Client: The target is a GNAT family N-acetyltransferase from Streptosporangiaceae, possibly a single domain of it: MRRVVCNGERLGLRDVTEADVTALHTIYSHPAAVQHAPFAPRSLQEVTGLVEEAMEAAAAEPRRLYVLAVVDAGRRDVIGVARLRIEADLPHSAEIGFGLHPDQWGRGIGTDLVRLLLSFGFKQLGLHRIWGARSPANLPAQLAMLTAGMVEEGRIRHHLHTPNGWRDSIVHSAIEGEWTER

The starting minibinder is: MTYEEFKEKFIAFLARHGEVEEFNGELKTVDEWTDEEVEMMVSEFWDYFTKDGKFDDEKWERWKKETEQ

Predicted complex (target, then binder):
């Protein structure tokens, strides 16, 4: 699998590199951006490690983990992060996750990001099913996934262990052939 | 339904049925949101429920049912 390049009207996706660590740290360290994440705001060292792991995963054959910088289409600034993980025993199915810098909220960019991830997974990776999980309280993520055309599928009880205990997740999904880019 | 009627009903629904979780900092109930946060969220959901200038009551009722579980 060659380097990821995937472009929409307002956003692009590409593989993360070491040059992205500072910009990604501004997102991962932001309390608002990670308020629904099952982890605490991350240090620069932790983000550096995440990028190194992502670059190692990008070199794997077969590649199963895509950690992507979300870039503005015009200036190419890093404005977010996206993740797609192909399931080990279900090679036509993948889980997505995403986050945007808070300065990008309220502009419909989250919906564009989900659409671009779905298009990437279905068209470039040949996946059949793509799903994402959110905190029940994460209304912005709910809206982005619903507006992008994903179906709210169900609730996973005590899905994730967090510092405050076990958290449920709400699953959204999209199926190739049923999903449209619009 | 008008935008102002929707805003009132949407905020009331979240006050009664919205989930709040604390993970990485302070999560707020809807009554703790700033005016800017309220307007951003309300306007985005309004656009989701409105097509060609017309509010979709069935979509709104379905969303409420799914969200309150």
């Amino acid at each position: 699998m060659r380097r990821v390049v995937c472009n929409g009207e307002r956003l692009g996706l590409r593989d993360v590199t070491e040059a992205d660590v500072t910009a990604l740290h501004t997102i991962y360290s932001h309390p608002a951006a990670v308020q629904h994440a099952p982890f605490a705001p991350r240090s620069l060292q932790e983000v550096t490690g995440l990028v190194e792991e992502a670059m190692e995963a990008a070199a794997a054959e077969p590649r199963r983990l895509y950690v992507l910088a979300v870039v503005d289409a015009g200036r190419r600034d890093v404005i977010g992060v996206a993740r797609l993980r192909i399931e080990a025993d279900l090679p036509h199915s993948a889980e997505i996750g995403f986050g945007l810098h808070p300065d990008q909220w309220g502009r419909g960019i989250g919906t564009d990001l989900v659409r671009l991830l779905l298009s990437f997974g279905f068209k470039q990776l040949g996946l059949h099913r793509i799903w994402g999980a959110r905190s029940p309280a994460n209304l912005p993520a709910q809206l982005a996934m619903l507006t992008a055309g994903m179906v709210e599928e169900g609730r996973i009880r005590h899905h994730l262990h967090t510092p405050n205990g076990w958290r449920d997740s709400i699953v959204h999904s999209a199926i190739e052939g049923e999903w449209t880019e619009r | 339904m008008t935008y102002e009627e929707f805003k009132e009903k949407f905020i009331a629904f979240l006050a009664r049925h919205g989930e709040v979780e604390e993970f990485n900092g302070e999560l707020k109930t809807v009554d703790e949101w700033t005016d800017e946060e309220v307007e951003m969220m309300v306007s985005e959901f309004w656009d989701y429920f409105t097509k060609d200038g017309k509010f979709d009551d069935e979509k709104w009722e379905r969303w409420k049912k799914e969200t309150e579980q």

Where do they meet?

Consultant: Around target helix residues P140, Q142, L143 and L146, neighbouring L139, and the loop containing W105, G106 and R107. Binder helix 2 supplies much of the contact, with help from helices 1 and 3. All structures and outcomes here are model predictions, untested by experiment.

Client: Each step modifies the template, meaning the best design so far. What does E21Q do in binder strand 1?

Consultant: The modelled interface deteriorates sharply. E21 only grazes target S135 and A137, yet with the neutral amide the binder cannot be placed reliably. Those faint contacts do not explain it.

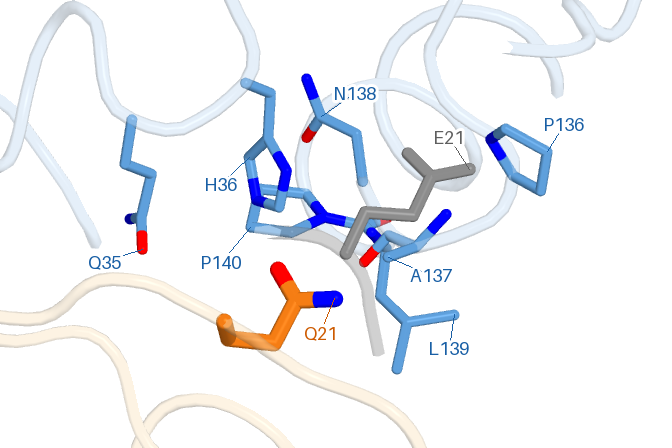
E21Q overlaid on the earlier pose near target A137 and N138, with the old side chain gray, the new orange and target residues blue. Throughout, dashed lines are the polar contacts of just the one model drawn; the text goes by what most predictions agree on, which may be fewer bonds.

Client: And V20L, next door?

Consultant: It ranks far lower. Both side chains merely brush target A137, while binder Q69 loses its backbone hydrogen bond to target R155. The template stays.

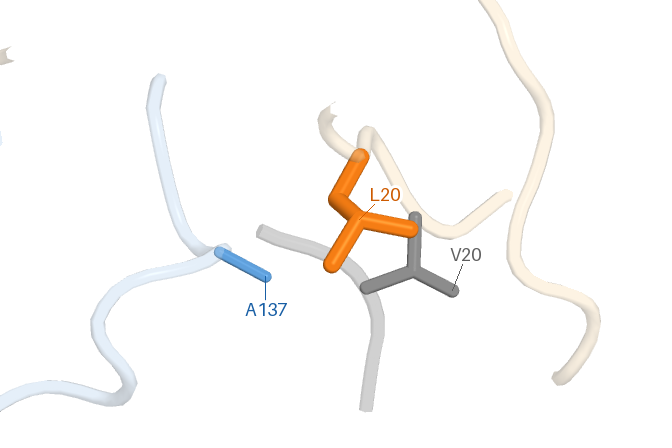
V20L beside target A137.

Client: What about E21Q with F45W in helix 2?

Consultant: The pair ranks far worse. Binder F45 rests against target L139 and L143, but the variant has no dependable pose. E21Q does this alone, so tryptophan cannot be judged here.

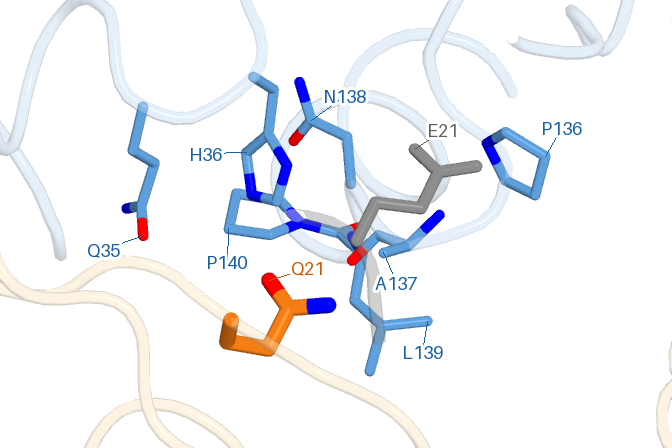
E21Q overlaid on the earlier pose near target P136, A137 and N138.

Client: And F45L alone?

Consultant: Predicted binding is greatly reduced, again without a trustworthy pose. Leucine is still hydrophobic but may be too small to cover target L139 and L143 as the ring does.

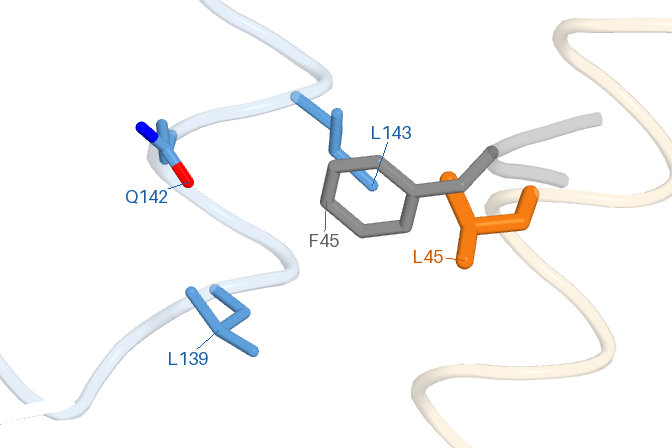
F45L with target L139, Q142 and L143.

Client: How does E44D fare, also in helix 2?

Consultant: It ranks lower. Binder E44 hydrogen-bonds to the backbone of target G106 and leans on L143; aspartate keeps only the L143 contact. The charge is the same, so shorter reach probably matters.

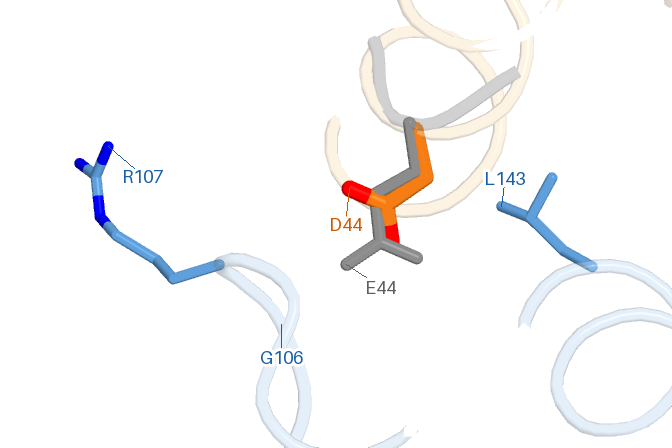
E44D with target G106, R107 and L143.

Client: What about E22L in strand 1 with T67N in helix 3?

Consultant: The modelled interface improves, making this the template. Binder position 22 trades a faint touch on target N164 for one on P140, and N67 preserves threonine's hydrogen bond to Q142. Binder F23 now lies against target W105, and E44 bonds to the R107 backbone, although W63 loses its packing against Q142 and Q69 its bond to R155. Neither replacement can be credited separately.

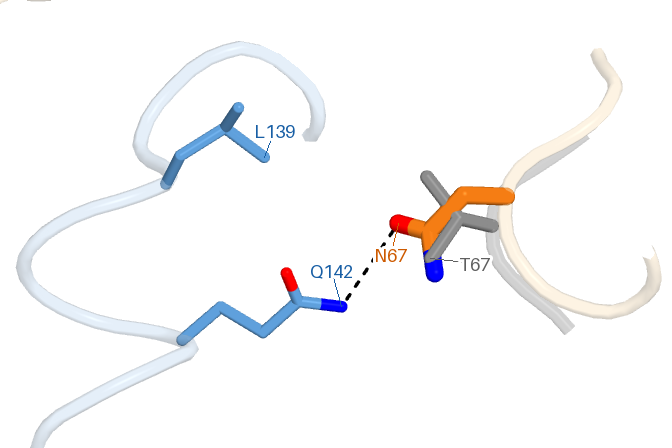
T67N with target L139 and Q142.

Client: And E26S in strand 2?

Consultant: Predicted binding is essentially unchanged. Glutamate skims target A32 and Q35, and serine skims just Q35, suggesting a peripheral position. The template keeps E26.

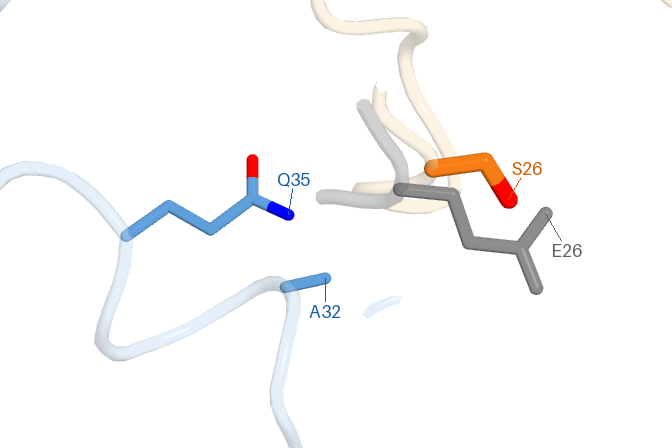
E26S with target A32 and Q35.

Client: What does F45W do by itself on this template?

Consultant: It ranks higher and is carried forward. Tryptophan keeps the contacts with target L139 and L143 and extends to Q142, though binder W63 loses its hydrogen bond there. The broader ring plausibly covers this largely hydrophobic patch more fully.

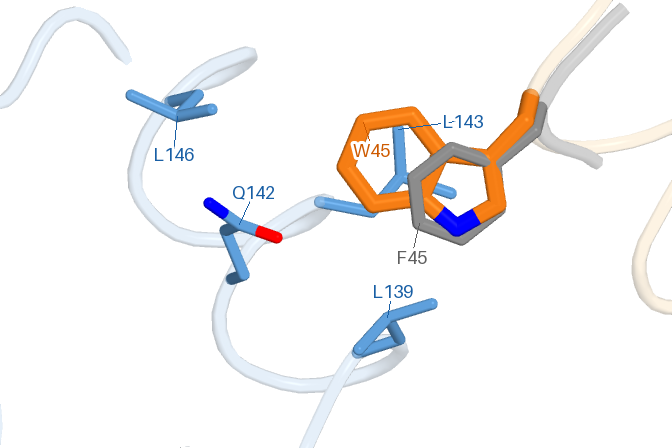
F45W with target L139, Q142, L143 and L146.

Client: How about F10H in helix 1 with N67L?

Consultant: The modelled interface deteriorates greatly. Binder position 10 loses its light touch on target L139, and L14 loses its packing there too. Leucine cannot make N67's side-chain hydrogen bond to target Q142. W63 regains its Q142 bond and Y48 meets target T147, but binder E66 approaches the similarly charged target E152. Either replacement could be responsible.

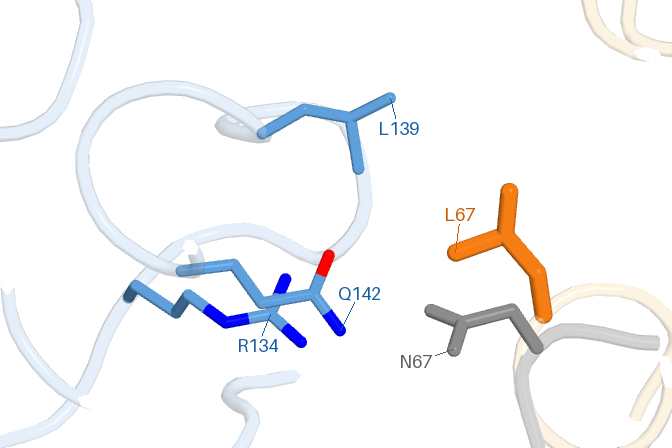
N67L with target R134, L139 and Q142.

Client: And N24I, in the binder loop after strand 1?

Consultant: It is far inferior by the score. Asparagine lies lightly against target H30, A32 and P102; isoleucine instead grazes A32, A33 and G99. Binder E21 and F23 gain contacts with A137 and P102 respectively, but the template's hydrogen bond from the F23 backbone to target W105 disappears, suggesting a displaced loop.

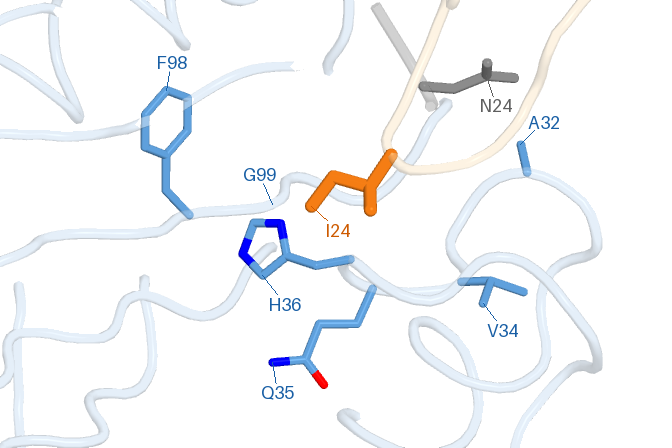
N24I near target A32, Q35 and G99, with the old binder overlaid on the new pose.

Client: What does E44D do now that W45 is present?

Consultant: Predicted binding is reduced. Glutamate's hydrogen bond to the target R107 backbone gives way to contact with L143, and binder F23 loses its bond to W105.

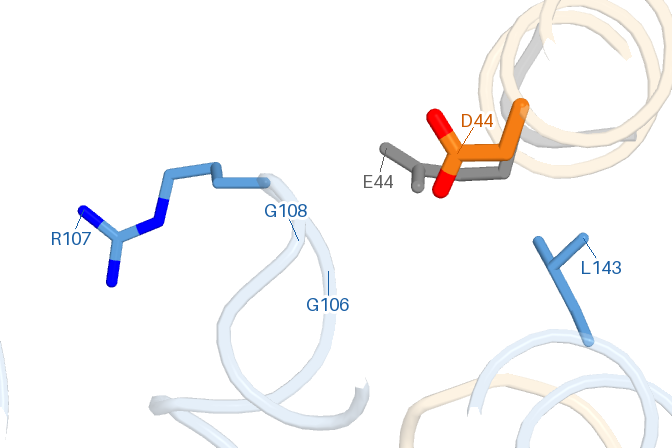
E44D with target G106, R107, G108 and L143.

Client: What about M40A with W45F, both in helix 2?

Consultant: Together they rank worse. Alanine loses methionine's light contact with target W105 and G106, and phenylalanine gives up Q142. Binder W63 recovers its Q142 bond, while F23 loses its bond to W105. This fits the earlier preference for tryptophan, but M40A's share is unknown.

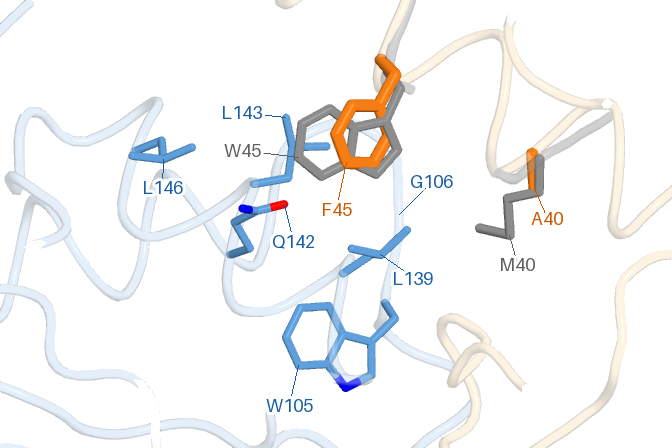
W45F and M40A with target W105, G106, L139, Q142 and L143.

Client: And N24Y?

Consultant: It ranks much lower. Tyrosine sits more firmly against target P102 than asparagine does, and binder Y48 reaches T147, but the F23 bond to W105 goes again. As with isoleucine, a bulkier, more hydrophobic residue seems to disturb this loop.

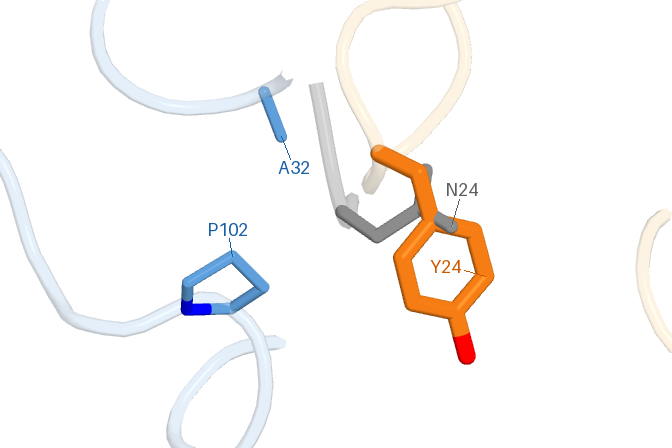
N24Y with target A32 and P102.

Client: How does V20L fare on the current template?

Consultant: It is superior by the score and becomes the template. Binder V20 now rests against target L139; leucine keeps that contact and adds A137, and neighbouring E21 also settles against A137. Earlier, position 20 made no L139 contact, so the extra bulk may help only once the strand sits close enough.

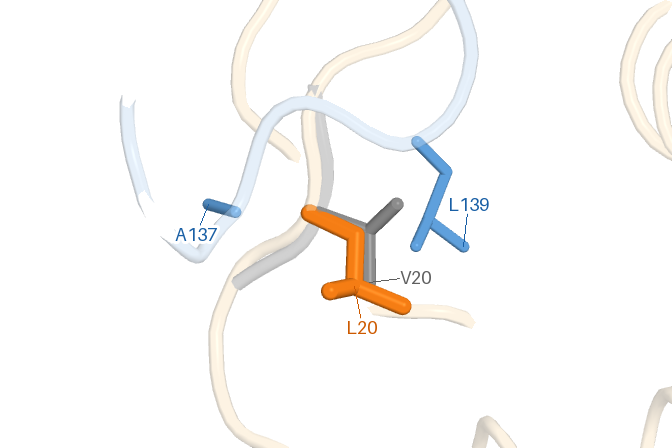
V20L with target A137 and L139.

Client: And E21Q with L20 beside it?

Consultant: Predicted binding is greatly reduced. Here binder E21 pairs backbone to backbone with target A137, nestles against A137 and N138, and hydrogen-bonds to N138. Glutamine retains only a bond to the A137 backbone. Binder E19 gains A137 and L22 gains A32 and Q35, but L20 leaves A137 and F23 leaves W105 and P140. Glutamate appears to help position the whole strand.

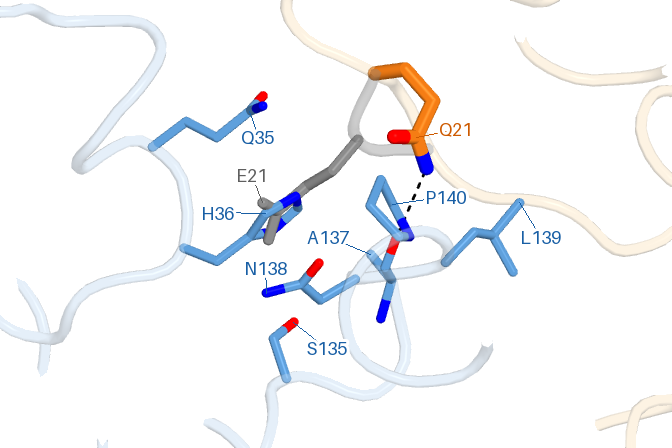
E21Q with target S135, A137, N138 and P140.

Client: What about F23T in the loop?

Consultant: The modelled interface deteriorates. Threonine still contacts target W105 and P140, but the backbone hydrogen bond to W105 is lost. The aromatic ring may fill that space better and steady the backbone.

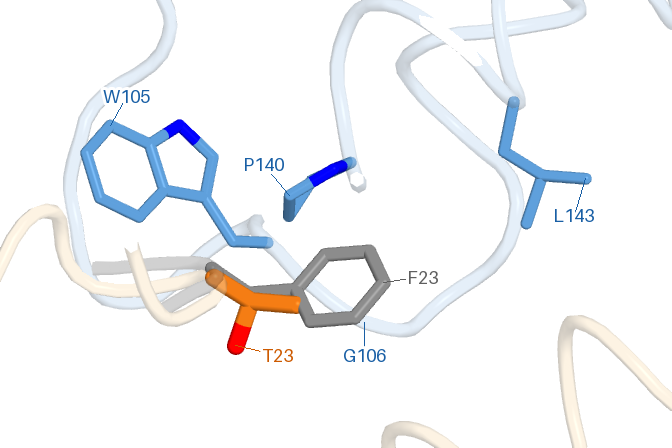
F23T with target W105, G106, P140 and L143.

Client: And E44D on this template?

Consultant: It ranks lower. Aspartate keeps the hydrogen bond to the target R107 backbone but loses contact with G106, which binder F23 picks up. Even with that bond intact, the longer side chain seems to fit this loop better.

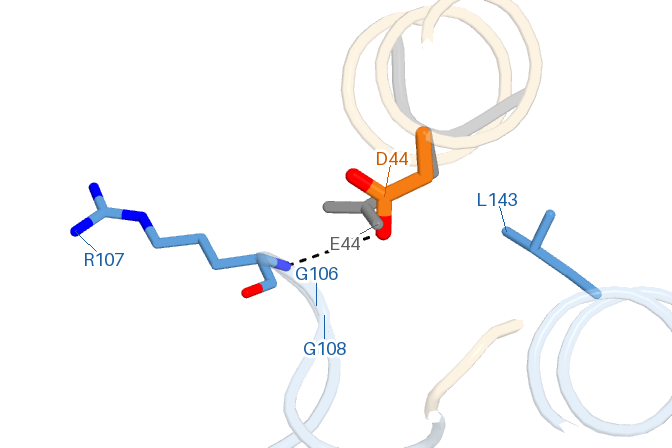
E44D with target G106, R107, G108 and L143.

Client: Which design comes out best overall?

Consultant: The one carrying V20L, E22L, F45W and T67N, which ranks far above the start and has a confidently predicted interface: MTYEEFKEKFIAFLARHGELELFNGELKTVDEWTDEEVEMMVSEWWDYFTKDGKFDDEKWERWKKENEQ

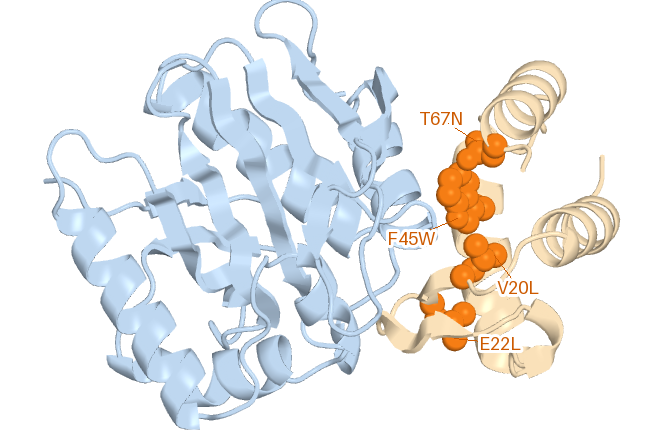
The final complex, with the target pale blue, the binder pale orange and side chains that differ from the start as orange spheres.

Client: So what does this target want from a binder?

Consultant: The predictions favor hydrophobic cover over target L139, P140, L143 and L146. Tryptophan is preferred at binder position 45, and leucine at 20 once the strand lies against L139. Binder L14, M41 and Y48 complete that cover, although no step varies them. F23 provides an aromatic ring against target W105 and P140, with M40 also meeting W105.

Around that patch, they favor precisely placed polar groups: binder E21 at target A137 and N138, E44 reaching the G106–R107 loop, and probably a hydrogen-bonding residue such as N67 at Q142. They disfavor glutamine at 21, aspartate at 44, smaller side chains at 23 or 45, and bulky hydrophobic ones at 24, where added contact comes with loss of the neighbouring backbone bond to target W105.